The starting design was an antibody Fv modelled against a bacterial thiamine-binding protein domain-containing protein, where it sat across two target loops and the neighbouring helices and strands. All structures and effects reported here were computed, so they are plausible predictions that have not been checked by measurement.

Target sequence: MAMVAVSISPIGTGETSVSHFVAEAERVLARYPALNYRLDPMFTTIEGDLSTIFAAIQEMHEALVAMGAKRLSTVIKIDDRRDVHHSMDEKVAAVLAKLNGEGASEWE

Starting design: VH: QVQLVESGGGVVQPGRSLRLSCAASGFDSDSPLEHWVRQTPDRGLEWVAIINLISGRTFYADSVKGRFTISRDNYKNTLYLQMNSLRAEDTAVYFCARDSEGGGELIGIAYWGQGTLVTVSS VL: DIQMTQSPSTLSASVGDRVTITCRASQSVVRQLAWYQQKPGKAPKLLIYKASNLQTGVPSRFSGSGSGTEFTLTISGLQPDDFVTYYCLQYLGPYTFGQGTKVEIK

Here is the predicted structure of the unmutated complex.
């Protein structure tokens, strides 16, 4: 299972607001039962099967093009850990535990 | 050893309601996806509903949307299907099911209960 | 929704035969396809996942292939216990089953 951060940016639309493109990309994600996701200010974080995530991202591109986007710039960061399964909440909890003094040296 | 045990099936009249339960045991760590799947001799297997236990998100087949509700009590480790406004075409064996993961990959539905019969007739 | 078309609906064969069952998807499911065996009165049993991966404990006479929209289940050397019903399932999006294939003894 993988954790993916993705940002899809329409380029050269002549519009100052991109919120309707972001909303459409989130509607695409909403149709995938096996994916867990969270919209953050700069990225959408997706957790699930990597092949399913790639299919969803490709569908997001097609949906934005159908809305009138002519050029898209996409950044993807993948954490593909095959030895241990962790949720987004568990990863956040582990960081918070380190910040509260539990194993603070791991950040060094 | 993984077990899924359905209960709550029976005979009901059209327009009435019925609630199915599925008790889960023996799961150590697995996919967060649990399902209801139904079967008739003439239509075969039909996926009905899914819940993602992490997000709480639910999905339904078009044939049951607005009438059926999937839910889970994580304290009791029990999956539910609330079936309202039952129709004759809802007559089926209902299975509780759960996905699995292997090698960091989603396997699909790997665990099934025994099924419980729901009969909707006048 | 993704439609799954399974063929044939019924297949007649003899013990020892090699048979193939096909599933076609209305749009690509990548490799997110599973095959199930179901004996009368029993829950389905997973045979193949991700198009070609053999589930633990499943005999090697079962194999799967395909990607995208076309998938096959092959049974090499049918055994008496194999004359039952088989289903495909896509699990990329909202899950959908094929209609099933009953394998009958000739």
């Amino acid at each position: 299972m993988a954790m993916v951060a993705v940002s899809i940016s329409p380029i050269g639309t002549g519009e100052t607001s991109v919120s309707h493109f972001v909303a459409e990309a989130e509607r695409v994600l909403a149709r995938y039962p096996a994916l867990n996701y969270r919209l953050d200010p700069m990225f959408t974080t997706i957790e699930g099967d990597l092949s399913t995530i790639f299919a969803a991202i490709q569908e997001m591109h097609e949906a934005l093009v159908a809305m009138g986007a002519k050029r898209l710039s996409t950044v993807i960061k993948i954490d593909d850990r095959r030895d241990v399964h962790h949720s987004m909440d568990e990863k956040v909890a582990a960081v918070l535990a380190k910040l509260n003094g539990e194993g603070a040296s791991e950040w060094e | 050893q993984v077990q899924l045990v359905e209960s709550g099936g029976g005979v009901v009249q059209p327009g009435r309601s019925l609630r199915l339960s599925c008790a889960a045991s023996g799961f150590d760590s697995d996919s967060p996806l649990e399902h209801w799947v139904r079967q008739t001799p003439d239509r075969g297997l039909e996926w009905v509903a899914i819940i993602n236990l992490i997000s709480g998100r639910t999905f339904y087949a078009d044939s049951v949307k607005g009438r059926f509700t999937i839910s889970r009590d994580n304290y009791k480790n029990t999956l539910y299907l609330q079936m309202n406004s039952l129709r004759a075409e809802d007559t089926a064996v209902y299975f509780c099911a759960r996905d699995s993961e292997g090698g960091g990959e989603l396997i699909g539905i790997a665990y099934w209960g025994q099924g419980t019969l729901v009969t909707v007739s006048s | 929704d993704i439609q799954m078309t399974q063929s044939p609906s019924t297949l007649s064969a003899s013990v020892g035969d090699r048979v193939t069952i096909t599933c076609r998807a209305s749009q690509s499911v990548v490799r997110q396809l599973a095959w199930y065996q179901q004996k009368p009165g029993k829950a389905p049993k997973l045979l193949i996942y991700k198009a070609s991966n053999l589930q633990t404990g499943v005999p090697s006479r079962f194999s799967g292939s395909g990607s995208g929209t076309e998938f096959t289940l092959t049974i090499s050397g049918l055994q008496p216990d194999d004359f039952v019903t088989y289903y495909c399932l896509q699990y990329l999006g909202p899950y959908t089953f094929g209609q099933g294939t009953k394998v009958e003894i000739k």

Residues are numbered sequentially along each chain, and those of the binder are labelled heavy or light. Heavy L33, I50 and F59 and light P94 gathered around the target loop carrying P33 and A34. In CDR-H2, heavy N52 hydrogen-bonded to the backbone of target P33 and to target N36, and heavy R57 to the backbone of target A30. Target D49 formed a second focus, engaged by heavy L106 and light Q32 and K50. CDR-H3 also reached target M1.

The mutant combining heavy E101V with light L92Y had lower predicted affinity than the starting design. Heavy E101 in CDR-H3 had rested against target M1, and light L92 in CDR-L3 against target Y32, T52 and A55. The mutant could not be placed reliably, so its contacts were unknown, although tyrosine may have been too bulky for the leucine's site.

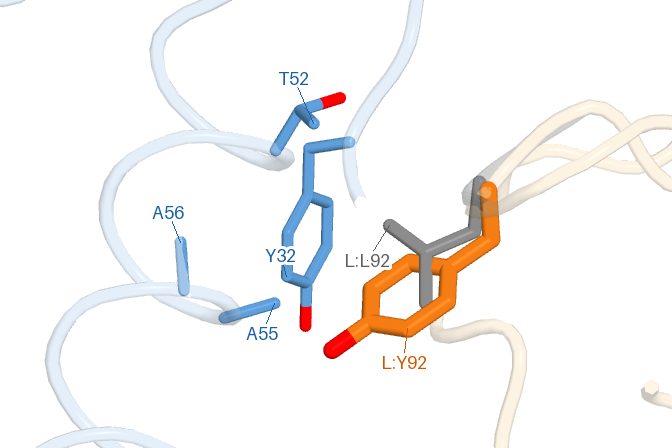
Light L92Y, overlaid on the earlier pose near target Y32, T52 and A55, with the old side chain gray, the new one orange and target residues blue. In every panel, a dashed line is a polar contact in that particular model; the text counts only contacts that most of the models share.

Heavy L33Y with light L92H gave far lower predicted affinity. Both leucines had made nonpolar contacts, heavy L33 in CDR-H1 doing so with target A34. No dependable binding arrangement emerged. Rigid rings may have fitted these sites poorly, but neither mutation could be blamed alone.

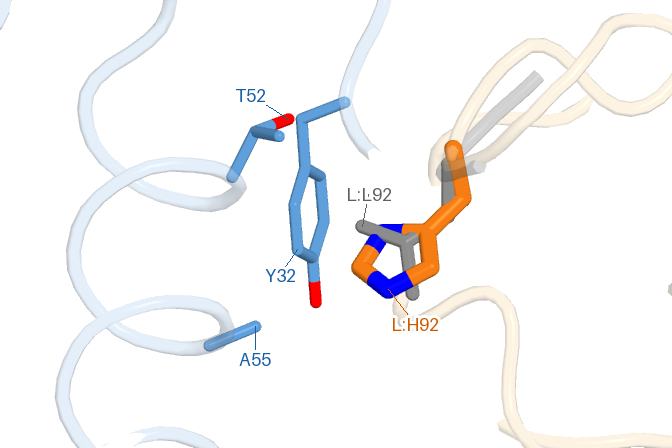
Light L92H beside target Y32, T52 and A55.

Predicted affinity was essentially unchanged by heavy L33M and E105K. The flexible, nonpolar methionine kept the contact with target A34 and extended it to P33. In CDR-H3, heavy E105 had only skirted target M1, D49 and R82, and the lysine merely grazed M1, which may explain the tolerance of a charge reversal. The starting design remained the parent sequence.

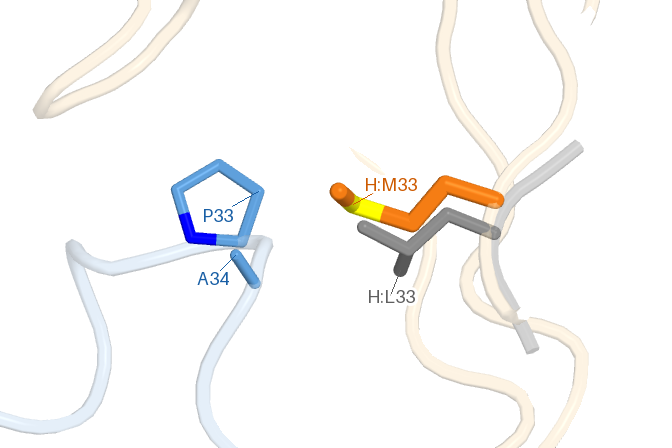
Heavy L33M beside target P33 and A34.

With heavy S29F and I54T, predicted affinity was higher, and both mutations entered the parent sequence. Heavy position 29 in CDR-H1 had no consistent target contact before or after. The threonine in CDR-H2 lay against target N36 as the isoleucine had, while heavy F59 lost its contact with target A30. A smaller, less hydrophobic neighbour might suit the asparagine, but the contacts did not clearly explain the gain.

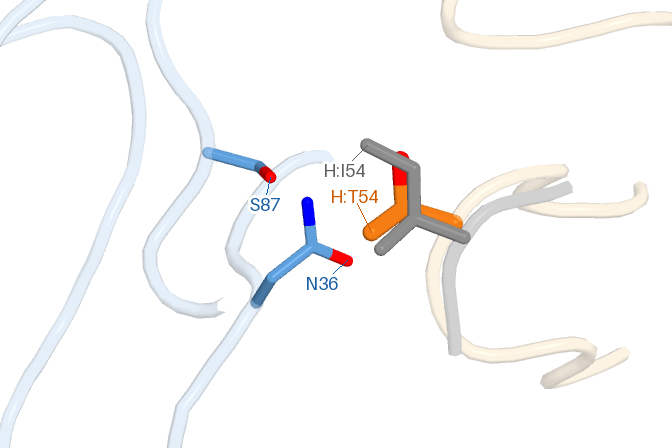
Heavy I54T with target N36 and S87.

Heavy F59Y and E101D lowered predicted affinity relative to the new parent sequence. The tyrosine kept the contact with target P33, exchanged R31 for A30 and hydrogen-bonded to the A30 backbone. The shorter aspartate no longer reached target M1. That loss may have outweighed the new bond, although the two effects were not separated.

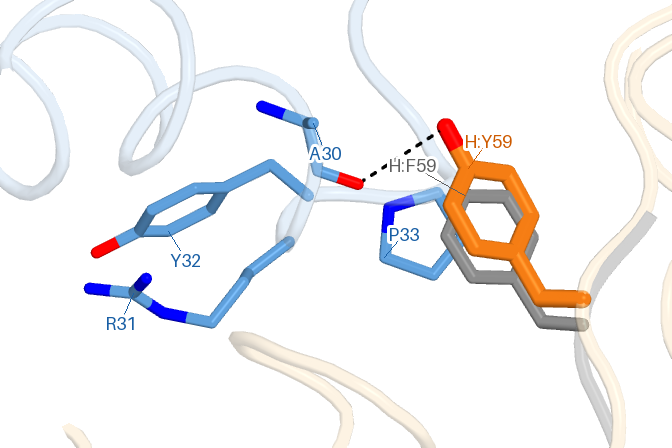
Heavy F59Y alongside target A30, R31, Y32 and P33.

For heavy N52M with light G93D, predicted affinity was much lower. Methionine lacks the amide with which heavy N52 had bonded to target N36 and the P33 backbone, a plausible cause of the drop. Light G93 in CDR-L3 had only brushed target P33, but aspartate added bulk and charge there. The mutant's position on the target was too uncertain to assign contacts.

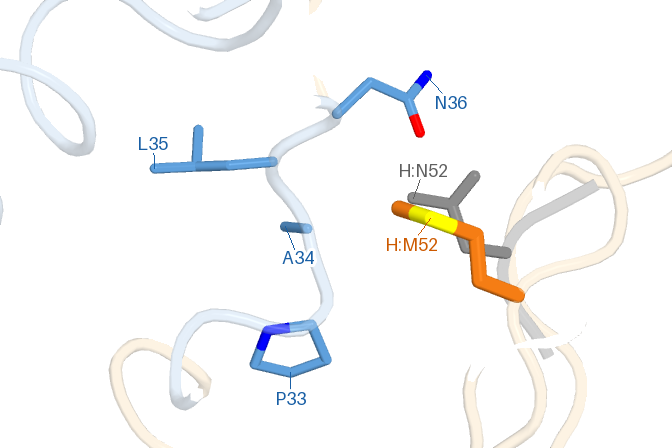
Heavy N52M near target P33, A34, L35 and N36.

The heavy T54N and F59P mutant showed lower predicted affinity. The asparagine made only marginal contact with target N36, and proline kept the phenylalanine's contact with target P33 but not with R31. Heavy S55 settled against target N36, while heavy N52 lost its hydrogen bond to that residue. Together these changes suggested a looser fit of CDR-H2.

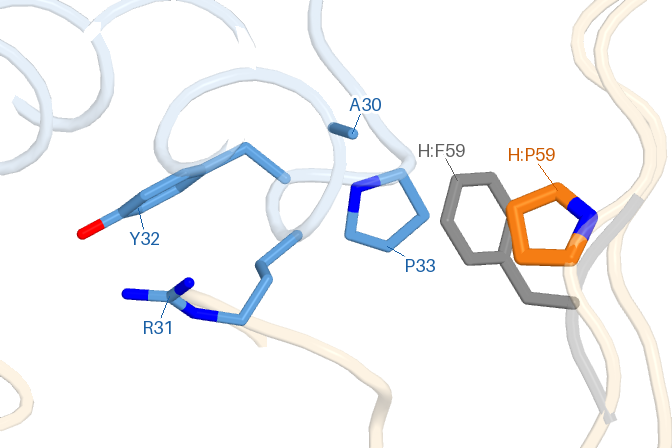
Heavy F59P alongside target A30, R31, Y32 and P33.

Heavy T54E with S55N left predicted affinity about the same, and the parent sequence was retained. The glutamate gave up the threonine's contact with target N36 and lay near the similarly charged target E47. Heavy N55 formed a hydrogen bond to target N36, which the serine had hardly contacted, as heavy N52 lost its own. The new bond may have offset these costs.

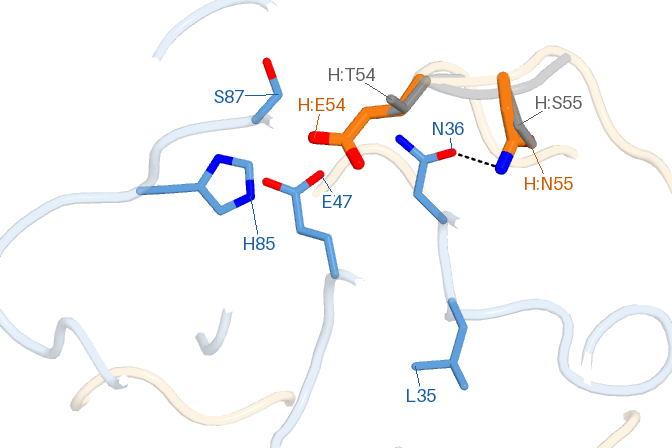
Heavy T54E and S55N with target L35, N36 and E47.

Predicted affinity fell with heavy G104L and light K50T. Light K50 in CDR-L2 had formed a salt bridge with target D49 and a hydrogen bond to S51, and the short, neutral threonine made neither. The leucine met target R82 but lacked the glycine's backbone hydrogen bond to target M1, which heavy E101 also ceased to contact. Heavy L106 gained contact with target A34 but lost its backbone bond to D49, so both chains had given up polar interactions with that aspartate.

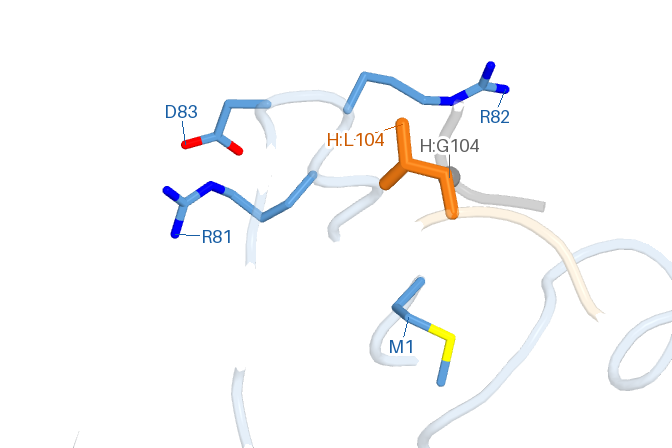
Heavy G104L among target M1, R81, R82 and D83.

Pairing heavy N52I with F59I resulted in far lower predicted affinity. Isoleucine could supply neither the asparagine's hydrogen bonds to target P33 and N36 nor the flat ring that had rested against target R31 and P33. Either loss could have mattered, and the modelled complex was too uncertain to reveal new contacts.

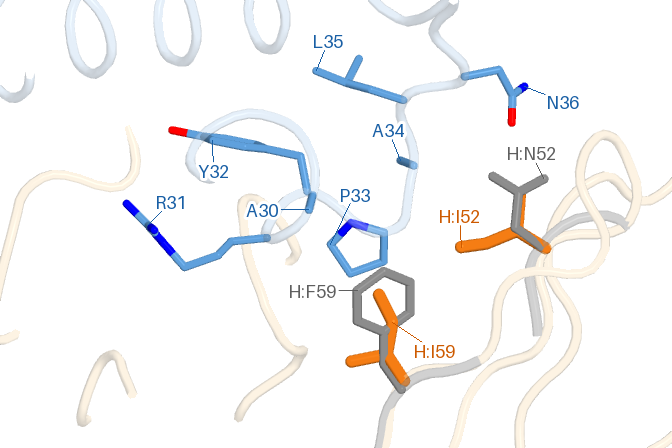
Heavy F59I and N52I, overlaid on the earlier pose beside target A30 through N36.

Heavy N52M with light L92F lowered predicted affinity sharply and yielded no reliable placement. The mutations removed the hydrogen-bonding amide from CDR-H2 and put a ring where leucine had met target Y32, T52 and A55. The result agreed with earlier losses involving each position, without isolating either.

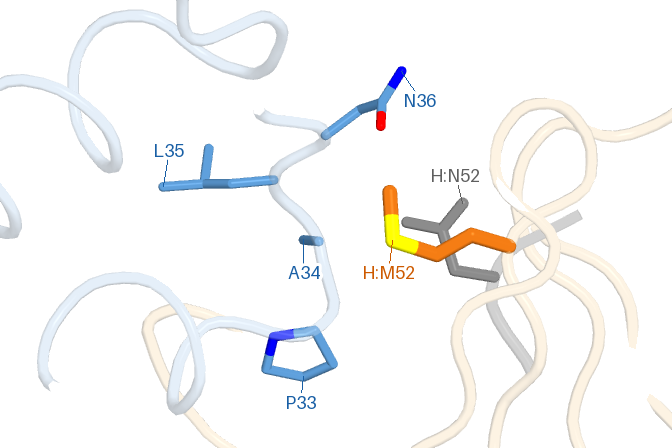
Heavy N52M beside target P33 through N36.

Lower predicted affinity followed heavy G104A and E105L. The binder shifted, and the glycine's backbone bond to target M1 gave way to glancing contacts with target M1, D49 and H85. The leucine lost the glutamate's faint contacts, and heavy E101 lost its contact with target M1. Glycine may have permitted a CDR-H3 shape that larger residues disfavored.

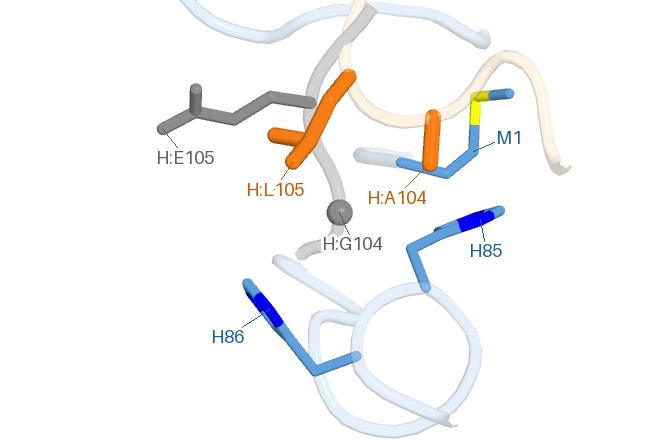
Heavy G104A and E105L near target M1, H85 and H86, with the old binder overlaid on the new pose.

Heavy F29S and T54G made no appreciable difference to predicted affinity and were not carried forward. The restored serine only grazed target H86, and glycine kept little of the threonine's contact with target N36. Neither heavy F29 nor T54 therefore appeared essential, and their earlier benefit may have reflected the removal of isoleucine.

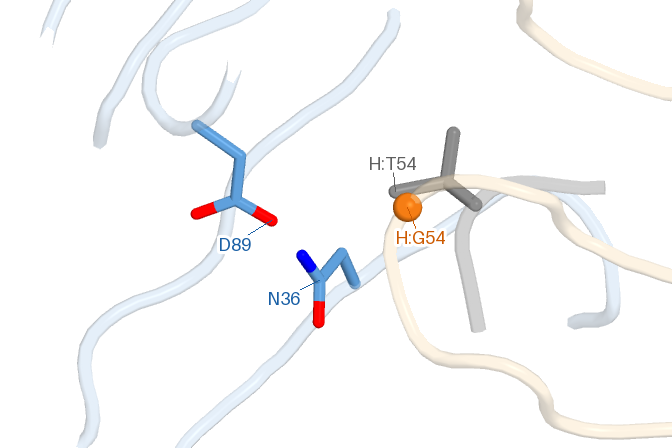
Heavy T54G with target N36 and D89.

Heavy E101W with light P94R raised predicted affinity, and this mutant became the parent sequence. Whereas glutamate had contacted only target M1, tryptophan spread across M1, G48 and D49. The arginine in CDR-L3 stayed at the fringe of target R31 and P33, like the proline in the preceding parent sequence. Heavy S55 gained a hydrogen bond to target N36, and heavy G104 lost its backbone bond to target M1. The broad indole ring offered a plausible explanation, consistent with the losses involving the smaller valine and aspartate, but it was not tested alone.

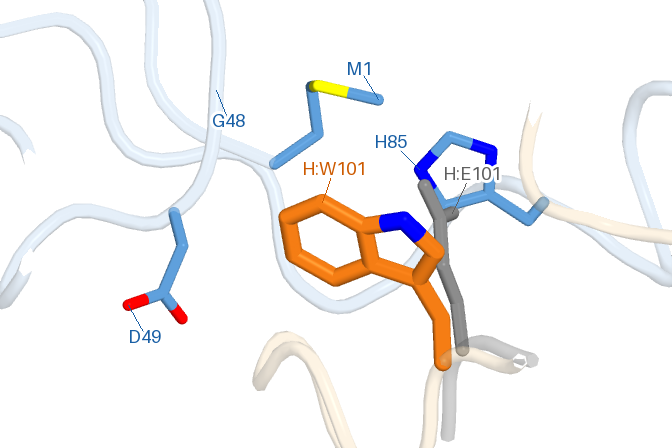
Heavy E101W among target M1, G48, D49 and H85.

Against this parent sequence, heavy R57Y with light K50Y had far lower predicted affinity. Heavy R57 had hydrogen-bonded to the backbone of target A30, Y32 and L35, whereas its replacement kept only the contact with target Y37. Light Y50 bonded to target S51 but could not replace the salt bridge to D49, and heavy F59 lost contact with target R31. Tyrosine appeared a poor substitute for one or both basic side chains.

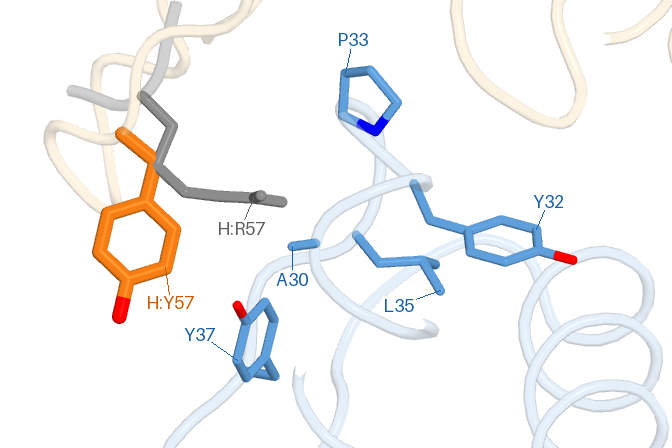
Heavy R57Y with target A30, Y32, L35 and Y37.

Predicted affinity dropped steeply with heavy D30I and light Q32R. In CDR-L1, arginine kept the glutamine's hydrogen bond to target T52 and replaced the one to D49 with a salt bridge. In CDR-H1, isoleucine brushed target E90, where aspartate had made no lasting contact. However, the binder shifted, bringing heavy E105 near the like charge of target D49. Heavy W101 lost target G48 and D49, and heavy F59 lost target R31. This rearrangement probably cost more than the salt bridge returned.

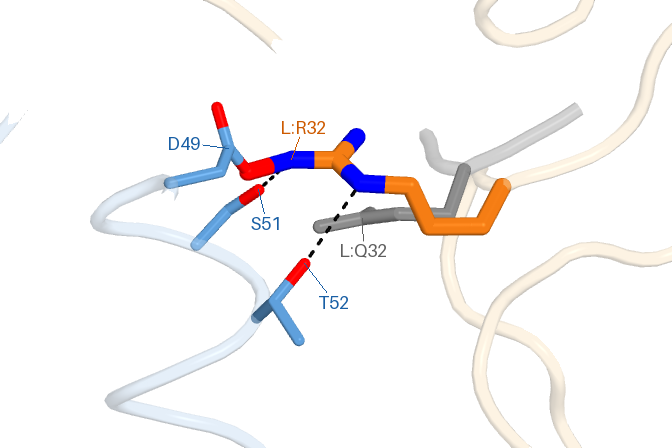
Light Q32R beside target D49, S51 and T52.

The mutant carrying heavy P32N and light R94I had higher predicted affinity and became the parent sequence. Isoleucine rested against the nonpolar ring of target P33, which arginine had scarcely reached. The asparagine in CDR-H1 lightly contacted target N36, whereas proline had made no stable contact. Heavy G104 regained its backbone bond to target M1, and heavy S55 lost its bond to target N36. Better nonpolar contact may have contributed, as may a less constrained CDR-H1.

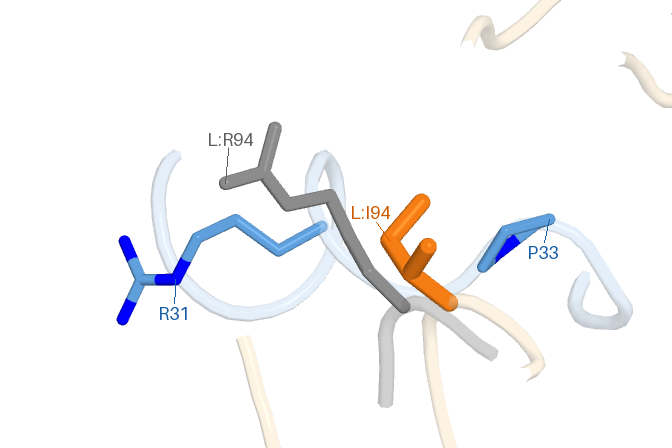
Light R94I beside target R31 and P33.

Light V30M and K50H gave much lower predicted affinity. Methionine in CDR-L1 made fuller contact with target A55 than valine had. Histidine, shorter than lysine and mostly uncharged, lost the salt bridge to target D49 and only grazed S51, to which light Q32 also lost a hydrogen bond. The added nonpolar contact apparently could not compensate for these polar losses.

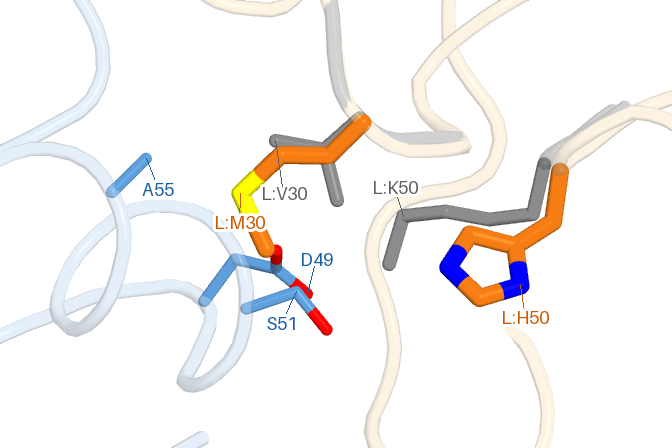
Light K50H and V30M with target D49, S51 and A55.

The best design overall carried heavy S29F, P32N, I54T and E101W and light P94I. Its predicted affinity was far higher than that of the starting design, and its confidently modelled interface also included a salt bridge between heavy E105 and target R82.

Final design: VH: QVQLVESGGGVVQPGRSLRLSCAASGFDFDSNLEHWVRQTPDRGLEWVAIINLTSGRTFYADSVKGRFTISRDNYKNTLYLQMNSLRAEDTAVYFCARDSWGGGELIGIAYWGQGTLVTVSS VL: DIQMTQSPSTLSASVGDRVTITCRASQSVVRQLAWYQQKPGKAPKLLIYKASNLQTGVPSRFSGSGSGTEFTLTISGLQPDDFVTYYCLQYLGIYTFGQGTKVEIK

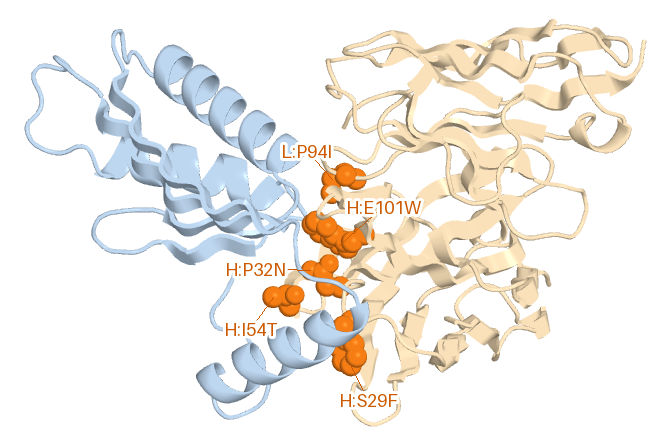
The whole final complex, with the target pale blue, the binder pale orange and side chains that differ from the start as orange spheres.

Because mutations came in pairs, the preferences of single positions remained inferences. Along target A30 to Y37, the predictions favored hydrogen-bond donors for the exposed backbone, supplied by heavy N52 and R57. They also favored nonpolar side chains around target P33 and A34, supplied by heavy L33, I50 and F59 and light I94. At target D49, S51 and T52, they favored the long, positive light K50 and the neutral amide of light Q32, supported by the backbone of heavy L106. A broad aromatic residue at heavy 101 and glycine at heavy 104 suited the region around target M1, and leucine at light 92 suited target Y32 and T52.

Heavy positions 29, 54 and 55 allowed some variation. The predictions argued against nonpolar replacements for heavy N52, rings at light 92, larger residues at heavy 104 and the loss of heavy R57 or light K50. They also disfavored gaining a hydrogen bond or salt bridge at the expense of the surrounding fit.